Target, a FeoA-like domain-containing protein from the Terrabacteria group: MPLFLAPLETKIRIAKILTDEKTKHHLLNLGLCVGTEVTVVSHSANDLIIKVLDTTLALNKDTALKIIVA

Starting antibody Fv: VH: EVHLQQSGPELVKPGASVKMSCKTSGYTSTYDSIHWMKQSHGKSLEWIGGIDTELGFATYNQKFKVRATLTVGRSSSTAYMDLRSLTSEDSAVYYCVRRVQNPDEAIIVWGAGTTVTVSS VL: DIVLTQSPGSLTVSLGQRATISCRASESLKTGGYNSLHWYQQKPGQSPKLLIYRASNLAFGIPARFNGSGSGTDFALTINPVEADDVATYFCQQTAEFPWTFGGGTKLEIK

The predicted pose of the binder on its target:
């Protein structure tokens, strides 16, 4: 499922990143790659707040729709 | 206020398929999810899977993935579950559950259930 | 899959007394700053009703005599005082990890 649609509080893992390569490199620099475990903390109409280990990150809707989790 | 209307009871023979529905009325939010739960008589609940109401992406419990298909009709505000290749073990009450996206509190609404009876 | 073990399987108490139901998880349910464990009440012939979400938060319209506690792997639902209307089966559910799973249930009876 797209990360943007993931339920709050459920631990999920990145399976695919379907963004362009520039965005993929940026996500890697933030600690987001295939196999990374994330949890959705909060959700708005256009933004998603996630937790990766002890770090909190914000992703826009378009980016979060292109990250596939399992 | 959110209400879920589930389709009526089903009596079917082994090997058949059923398609049950879950219609939402009342206030909703964008990107709510509909989840399906199975409860066999006198037993606990099992999560079958869930689907988002906007884009129709489904997630399945692997136990059910081969035989269950979740869909949504956005214009009718109706979620569907198609369950195939039924056996007597599938005789149960099937609940739809709407999980409303609300960052401040959990809003979880249950349907009344659809009873499926599989008999020879 | 995360296994939830409820105890006891059935519980008989007198009106006005305290009932305590335990739910133990095979793995920690702490995710994203939440304890992703929920409690439901199911009366005969009815669908489940949410009592407690995220271990300790009272759901809308639920009386304060219901209390959720615990963290990590060990959780409890306490009903004090028990009233006649509380005759039901109680389930815990985890949403910390897919597939979402439920406890086996605890039947509460009044003697």
């Amino acid at each position: 499922m797209p990360l943007f649609l993931a339920p709050l509080e459920t631990k999920i893992r990145i399976a695919k990143i379907l963004t362009d390569e520039k965005t993929k490199h940026h996500l890697l620099n933030l600690g987001l790659c295939v196999g990374t475990e994330v949890t959705v903390v909060s959700h708005s109409a256009n933004d998603l707040i996630i937790k990766v280990l002890d770090t909190t990150l914000a992703l826009n809707k378009d980016t979060a729709l292109k990250i596939i989790v399992a | 206020e959110v209400h879920l209307q589930q389709s009526g009871p089903e009596l079917v023979k082994p090997g058949a398929s059923v398609k049950m529905s879950c219609k939402t009325s009342g206030y909703t939010s964008t990107y709510d999810s509909i989840h399906w739960m199975k409860q066999s008589h006198g037993k606990s609940l099992e999560w079958i899977g869930g689907i988002d109401t906007e884009l129709g992406f489904a997630t399945y419990n692997q136990k059910f993935k081969v035989r269950a298909t979740l869909t949504v009709g956005r214009s009718s505000s109706t979620a569907y579950m198609d369950l195939r290749s039924l056996t007597s073990e599938d005789s149960a009450v099937y609940y739809c559950v709407r999980r409303v996206q609300n960052p401040d509190e959990a809003i979880i609404v249950w349907g009344a259930g659809t009873t499926v009876t599989v008999s020879s | 899959d995360i296994v939830l073990t409820q105890s006891p399987g059935s519980l008989t108490v007198s009106l006005g007394q305290r009932a305590t139901i335990s739910c133990r998880a095979s793995e920690s349910l702490k995710t994203g700053g939440y304890n992703s464990l929920h409690w439901y009440q199911q009366k005969p012939g009815q669908s489940p009703k949410l009592l407690i979400y995220r271990a300790s938060n009272l759901a809308f319209g639920i009386p304060a005599r219901f209390n959720g506690s615990g963290s990590g792997t060990d959780f409890a639902l306490t009903i004090n005082p028990v009233e006649a209307d509380d005759v039901a089966t109680y389930f815990c559910q985890q949403t910390a990890e897919f597939p979402w799973t439920f406890g086996g249930g605890t039947k509460l009876e009044i003697k």

The site centred on the target's loop from P7 to K11 and the helical residues F4 and L5 beside it. VL covered the loop, while VH lay against P2, F4 and L5. Numbering is sequential along each chain; binder residues are marked VH or VL, and unmarked residues are the target's. Every binding outcome, like every structure, came from computation rather than measurement. Each candidate was built from the reference, the best design so far.

## Candidate 1

VL T31->V/G32->A/Y34->K altered CDR-L1. The threonine had hydrogen-bonded to the E9 backbone and touched K11, the glycine had grazed T39 and K51, and the tyrosine had rested on E9.

The predicted effect on binding was favorable, and this became the reference. VL V31 contacted E9, K11 and T39, VL A32 settled against T39 and K51, and VL K34 stayed on E9. The added packing may have helped, though no change was isolated.

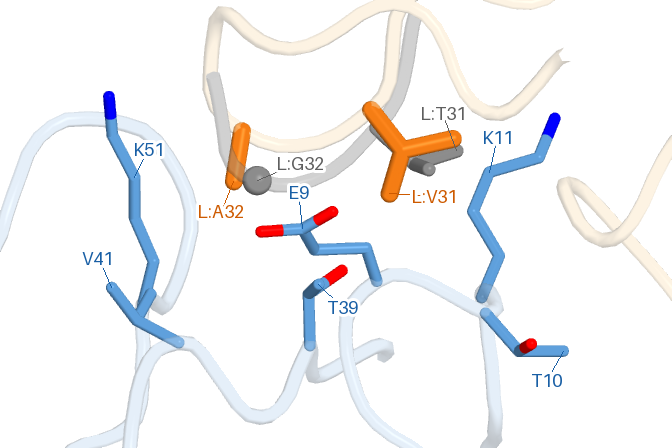
VL T31->V/G32->A near E9, K11, T39 and K51, with old side chains gray, new ones orange and target residues blue. Throughout, dashed lines are the polar contacts of just the one model drawn; only those that persist from model to model count as bonds in the text.

## Candidate 2

VH A106->E accompanied VL V31->T/A96->V. VH A106 had no stable contact, VL V31 touched E9, K11 and T39, and VL A96 paired backbones with K11.

Judged against the reference, the predicted hold was far looser. VL V96 kept the backbone bond and pressed on K11, but VL T31 lost K11 and VL A32 lost T39. Extra bulk near K11 may have disturbed CDR-L1.

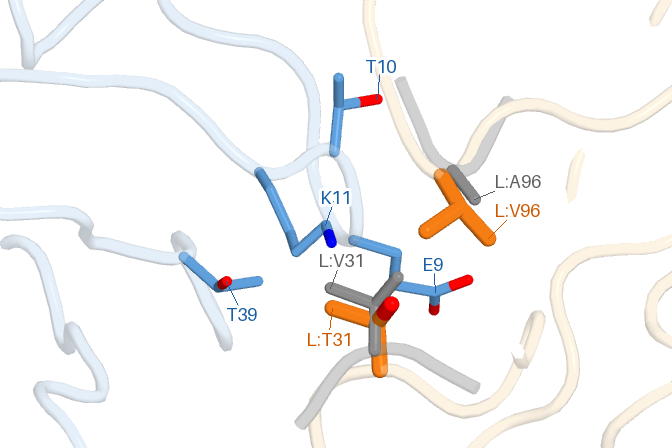
VL V31->T/A96->V near E9, K11 and T39.

## Candidate 3

VH D52->E and VL R54->K changed residues that touched L5 and formed a salt bridge with E9, respectively.

With these included, the binder was expected to underperform the reference. Both charges and their contacts survived, so the contacts did not explain the decline.

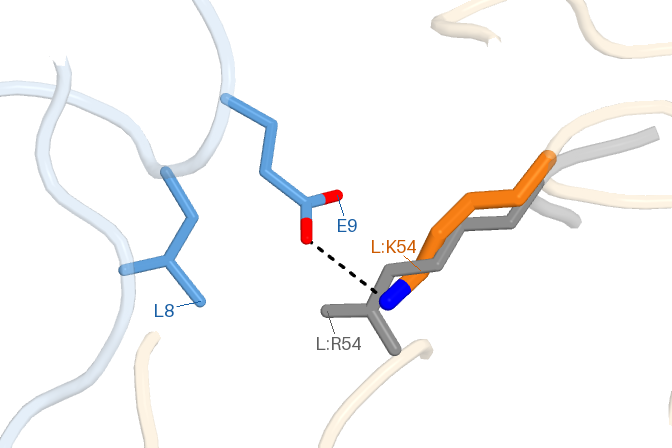
VL R54->K beside L8 and E9.

## Candidate 4

VH P103->Y replaced a proline lying against S42, and VL V31->S replaced the valine on E9, K11 and T39.

When these changes were made, predicted binding went up, giving a new reference. VH Y103 contacted S42 and H43 and paired backbones with H43, plausibly because tyrosine has the backbone NH that proline lacks. VL S31 hydrogen-bonded to the E9 backbone. These gains may have outweighed the loss of VL S36's bond to that backbone and VL E97's salt bridge with K11.

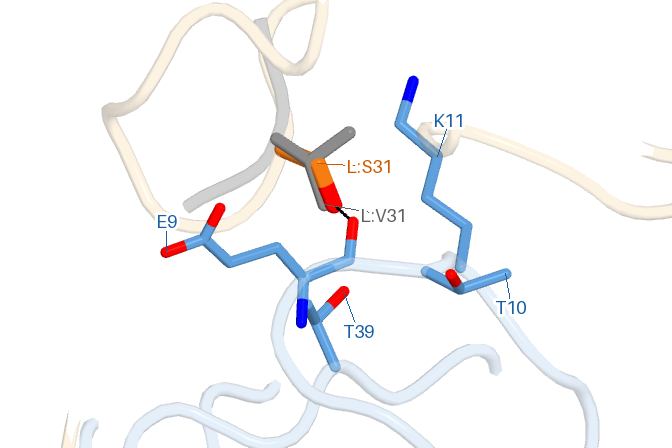
VL V31->S near E9, K11 and T39.

## Candidate 5

VH Y103->F removed the hydroxyl from the ring on S42 and H43, while VL S28->D changed a residue that only brushed K11.

The predicted verdict was roughly steady binding, and the reference stayed. VH F103 lost the packing but kept the backbone bond to H43, suggesting that the hydroxyl mattered little. VL D28 remained peripheral.

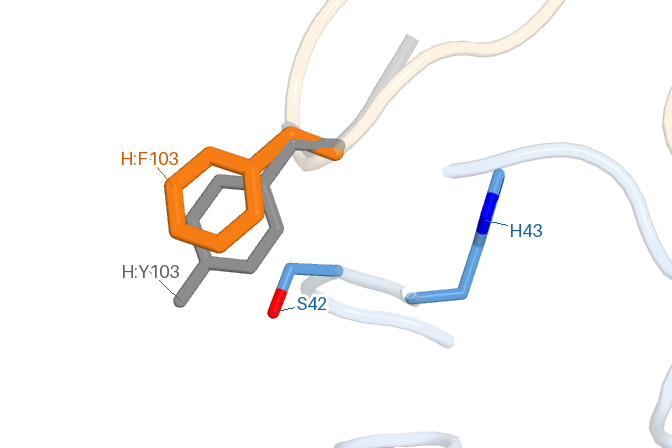
VH Y103->F beside S42 and H43.

## Candidate 6

In VL S31->T/E97->R, the serine had bonded to the E9 backbone and touched K11, while the glutamate had skimmed T10 and K11.

The complex was predicted to be much less tight than the reference. VL T31 kept the bond. VL R97 formed a salt bridge with E37 but sat against K11, where repulsion between positive charges may have cost more.

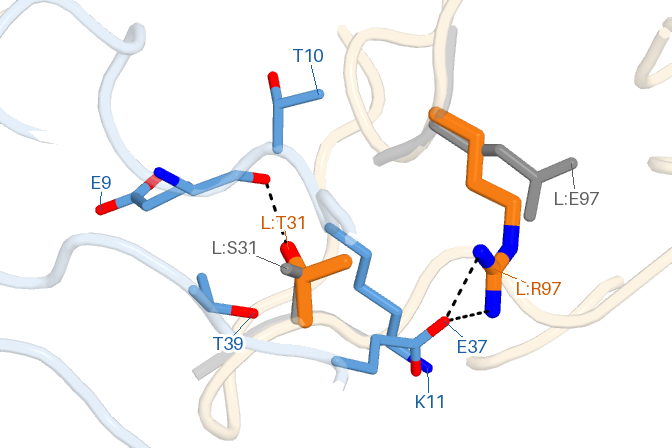
VL S31->T/E97->R near E9, K11 and E37.

## Candidate 7

VH Y31->N came with VL A96->G. The tyrosine had contacted F4, H43 and S44 and bonded to the S44 and A45 backbones; the alanine had paired backbones with K11.

The computed effect on binding was strongly detrimental. VH N31 retained only H43, and the binder shifted, although VL G96 kept its bond. Lost aromatic packing, glycine's flexibility or both could have been responsible.

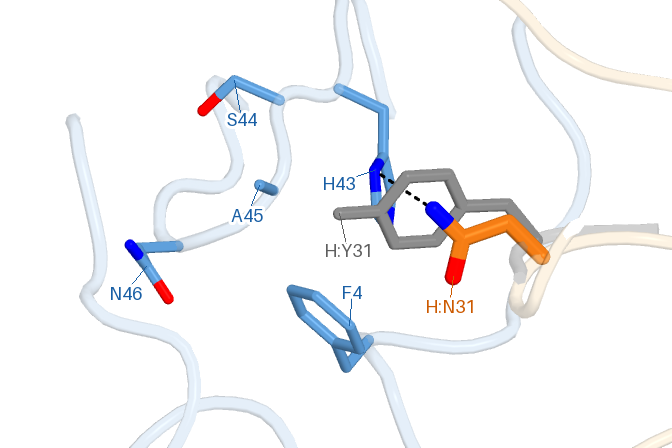
VH Y31->N near F4, H43, S44 and A45.

## Candidate 8

VL S36->R/T95->H enlarged a serine that barely reached E9 and a threonine whose backbone bonded to T10.

Compared with the reference, the modelled hold was far looser. No reliable binding arrangement emerged, so crowding against the target loop was only a possible explanation.

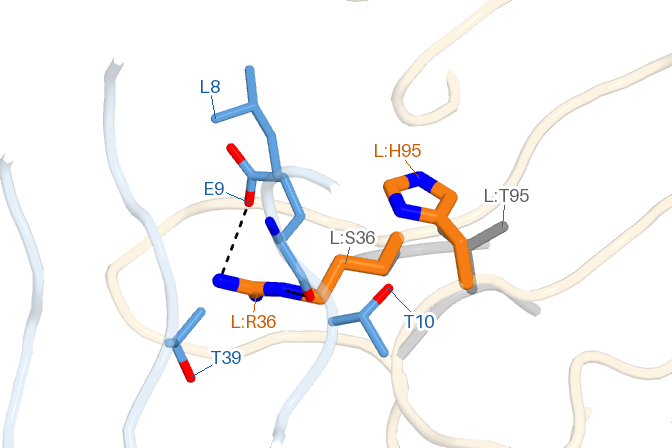
VL S36->R/T95->H near L8, E9 and T10.

## Candidate 9

VH Y31->R/Q101->E changed the tyrosine spanning F4 and H43 to A45, and a glutamine that touched L8 and hydrogen-bonded to its backbone and to H43.

With this pair included, the binder was predicted to outbind the reference, and replaced it. VH R31 bonded to H43 and the F4 and A6 backbones. VH E101 kept the L8 bond and lay against P7, L8 and H43. Arginine's hydrogen-bond donors probably suited the backbone carbonyls, though either change could have driven the gain.

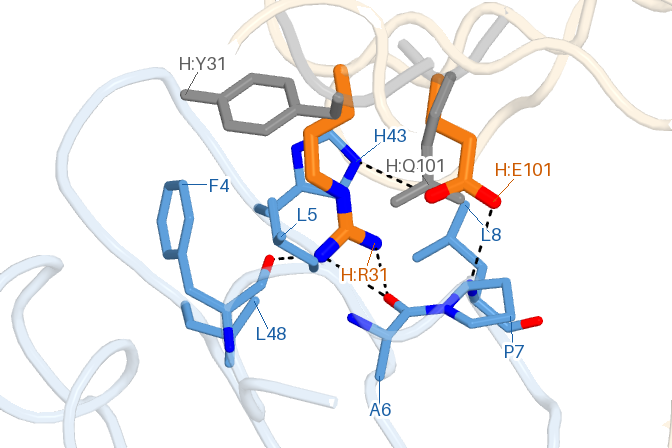
VH Y31->R/Q101->E near F4, A6, P7, L8 and H43.

## Candidate 10

VH R31->Y joined VL K34->Y/A96->S. The arginine had bonded to F4, A6 and H43, the lysine had touched E9, and the alanine had paired backbones with K11.

With these changes made, predicted binding went down. Both VL positions kept their contacts, while VH Y31 bonded to the S44 and A45 backbones. Losing the arginine's bonds was a likely cause.

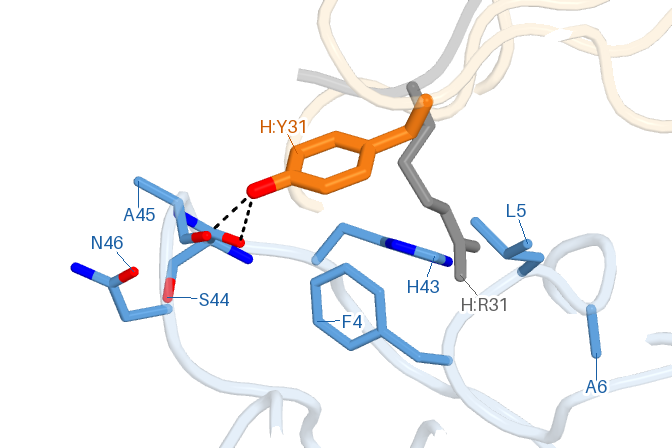
VH R31->Y near F4, H43, S44 and A45.

## Candidate 11

VH N102->G was combined with VL S31->Q/E97->R. The serine had bonded to the E9 backbone; the asparagine had only grazed H43, and the glutamate T10 and K11.

The computed verdict was greatly worsened binding. The binder could not be placed with confidence, leaving no contacts to explain the loss, though VL E97->R had also appeared in candidate 6.

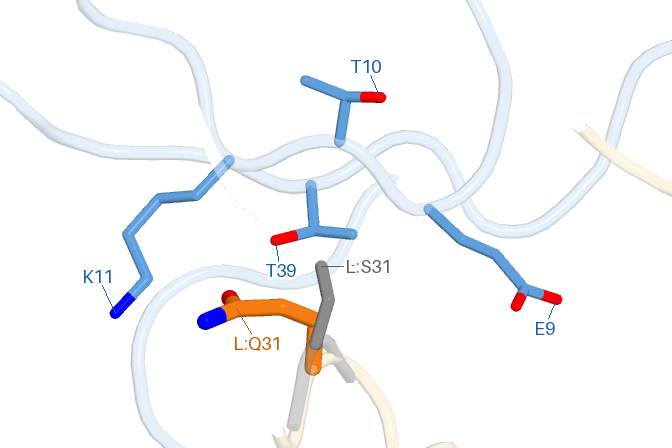
VL S31->Q near E9, T10 and K11.

## Candidate 12

VH D52->S/F57->L shrank two residues resting on L5, the phenylalanine also touching P2.

The modelled complex bound less tightly than the reference. Both replacements kept the same partners, so the cause was unclear; smaller side chains may have covered this nonpolar patch less fully.

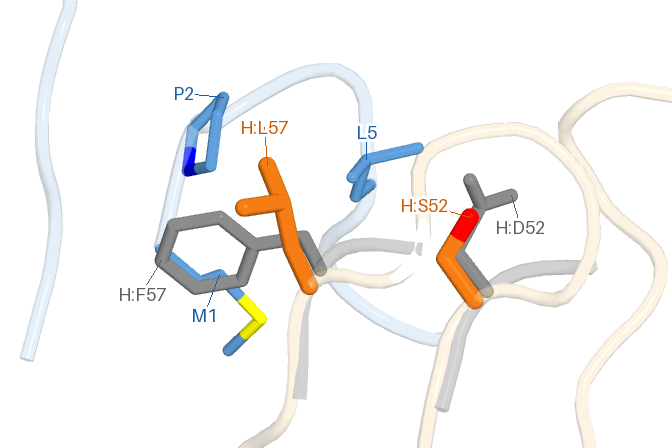
VH D52->S/F57->L near M1, P2 and L5.

## Candidate 13

VH T59->M and VL S36->K replaced a threonine at the edge of M1 and a serine hydrogen-bonded to E9.

The predicted effect was severely detrimental, and no dependable arrangement was found. As in candidate 8, a long, positive side chain at VL position 36 may not have fitted, despite the negative E9 nearby.

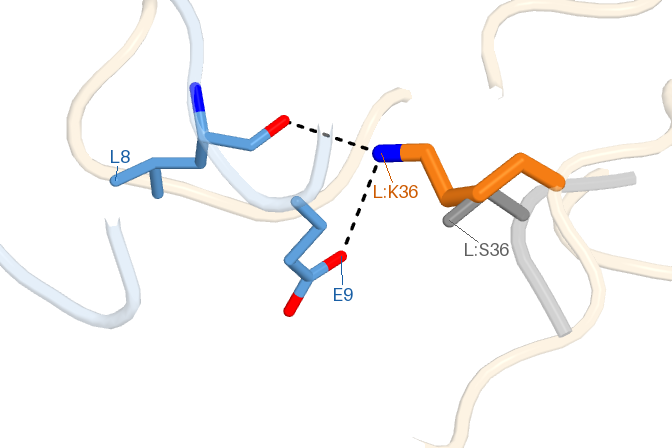
VL S36->K beside L8 and E9.

## Candidate 14

VH R31->L/D52->Y/Y103->N changed the arginine bonded to F4, A6 and H43, the aspartate on L5, and the tyrosine whose backbone held S42 and H43.

Against the reference, the predicted hold was much looser. VH Y52 added contact with M1 and a bond to the L5 backbone, and VH N103 kept the backbone bonds. VH L31 touched F4 and H43 without hydrogen bonding, a plausible source of the loss.

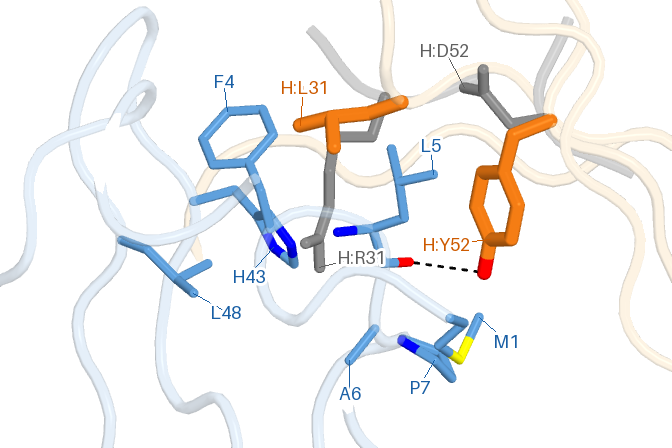
VH R31->L/D52->Y near M1, F4, L5 and H43.

## Candidate 15

VH R31->Y and VL S31->T changed the same arginine and the serine bonded to the E9 backbone.

Carrying both, the binder was expected to underperform the reference. VL T31 kept its bond, while VH Y31 bonded to the L5 backbone and touched L5 and H43. Salt bridges from VL K34 to E9 and VL E97 to K11 returned, but apparently could not replace the arginine's bonds.

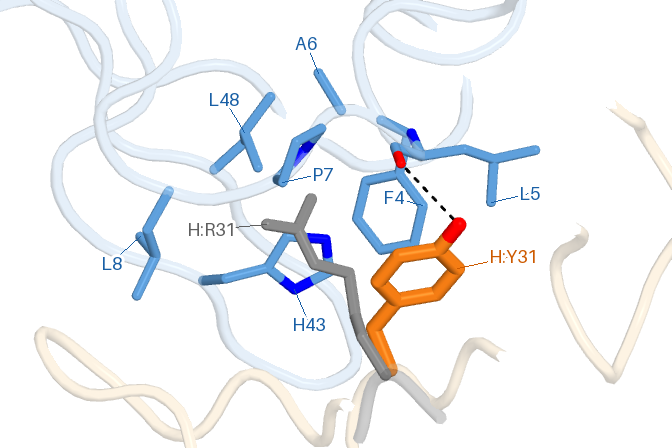
VH R31->Y near F4, L5, A6 and H43.

## The design and its target

Candidate 9 was best overall, with far better predicted binding than the start. It carried VH Y31->R/Q101->E/P103->Y and VL T31->S/G32->A/Y34->K.

Final sequence: VH: EVHLQQSGPELVKPGASVKMSCKTSGYTSTRDSIHWMKQSHGKSLEWIGGIDTELGFATYNQKFKVRATLTVGRSSSTAYMDLRSLTSEDSAVYYCVRRVENYDEAIIVWGAGTTVTVSS VL: DIVLTQSPGSLTVSLGQRATISCRASESLKSAGKNSLHWYQQKPGQSPKLLIYRASNLAFGIPARFNGSGSGTDFALTINPVEADDVATYFCQQTAEFPWTFGGGTKLEIK

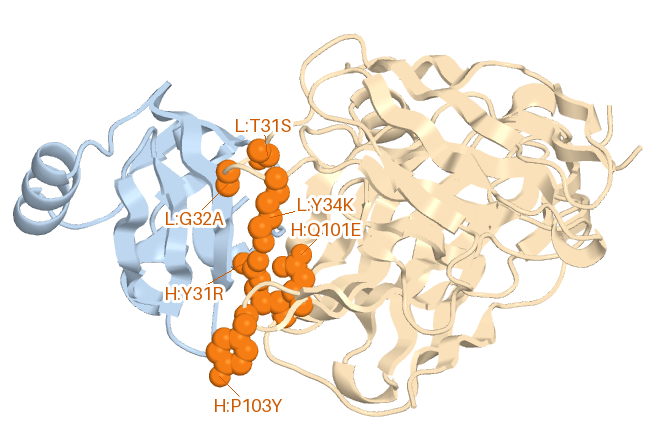
The final complex, with the target pale blue, the binder pale orange and side chains that differ from the start as orange spheres.

Along the target loop, the predictions favored small residues at VL S31, A32, S36 and A96, with VL R54 forming a salt bridge to E9. The backbones of VL T95 and VL A96 held T10 and K11, while the aromatic VL F98 and VL W100, never varied, covered P7.

In VH, they favored a long hydrogen-bond donor, arginine, at position 31, alongside glutamate at 101. VH position 103 appeared to need a backbone able to pair with H43, with tyrosine and phenylalanine faring alike. VH D52, L55 and F57 covered the target's nonpolar patch around L5.

The predictions disfavored designs with long, positive side chains at VL positions 36 or 97, anything larger than serine restored at VL position 31, or replacements for VL A96, VH D52 or VH R31. Because changes always came in groups, each preference remained an inference.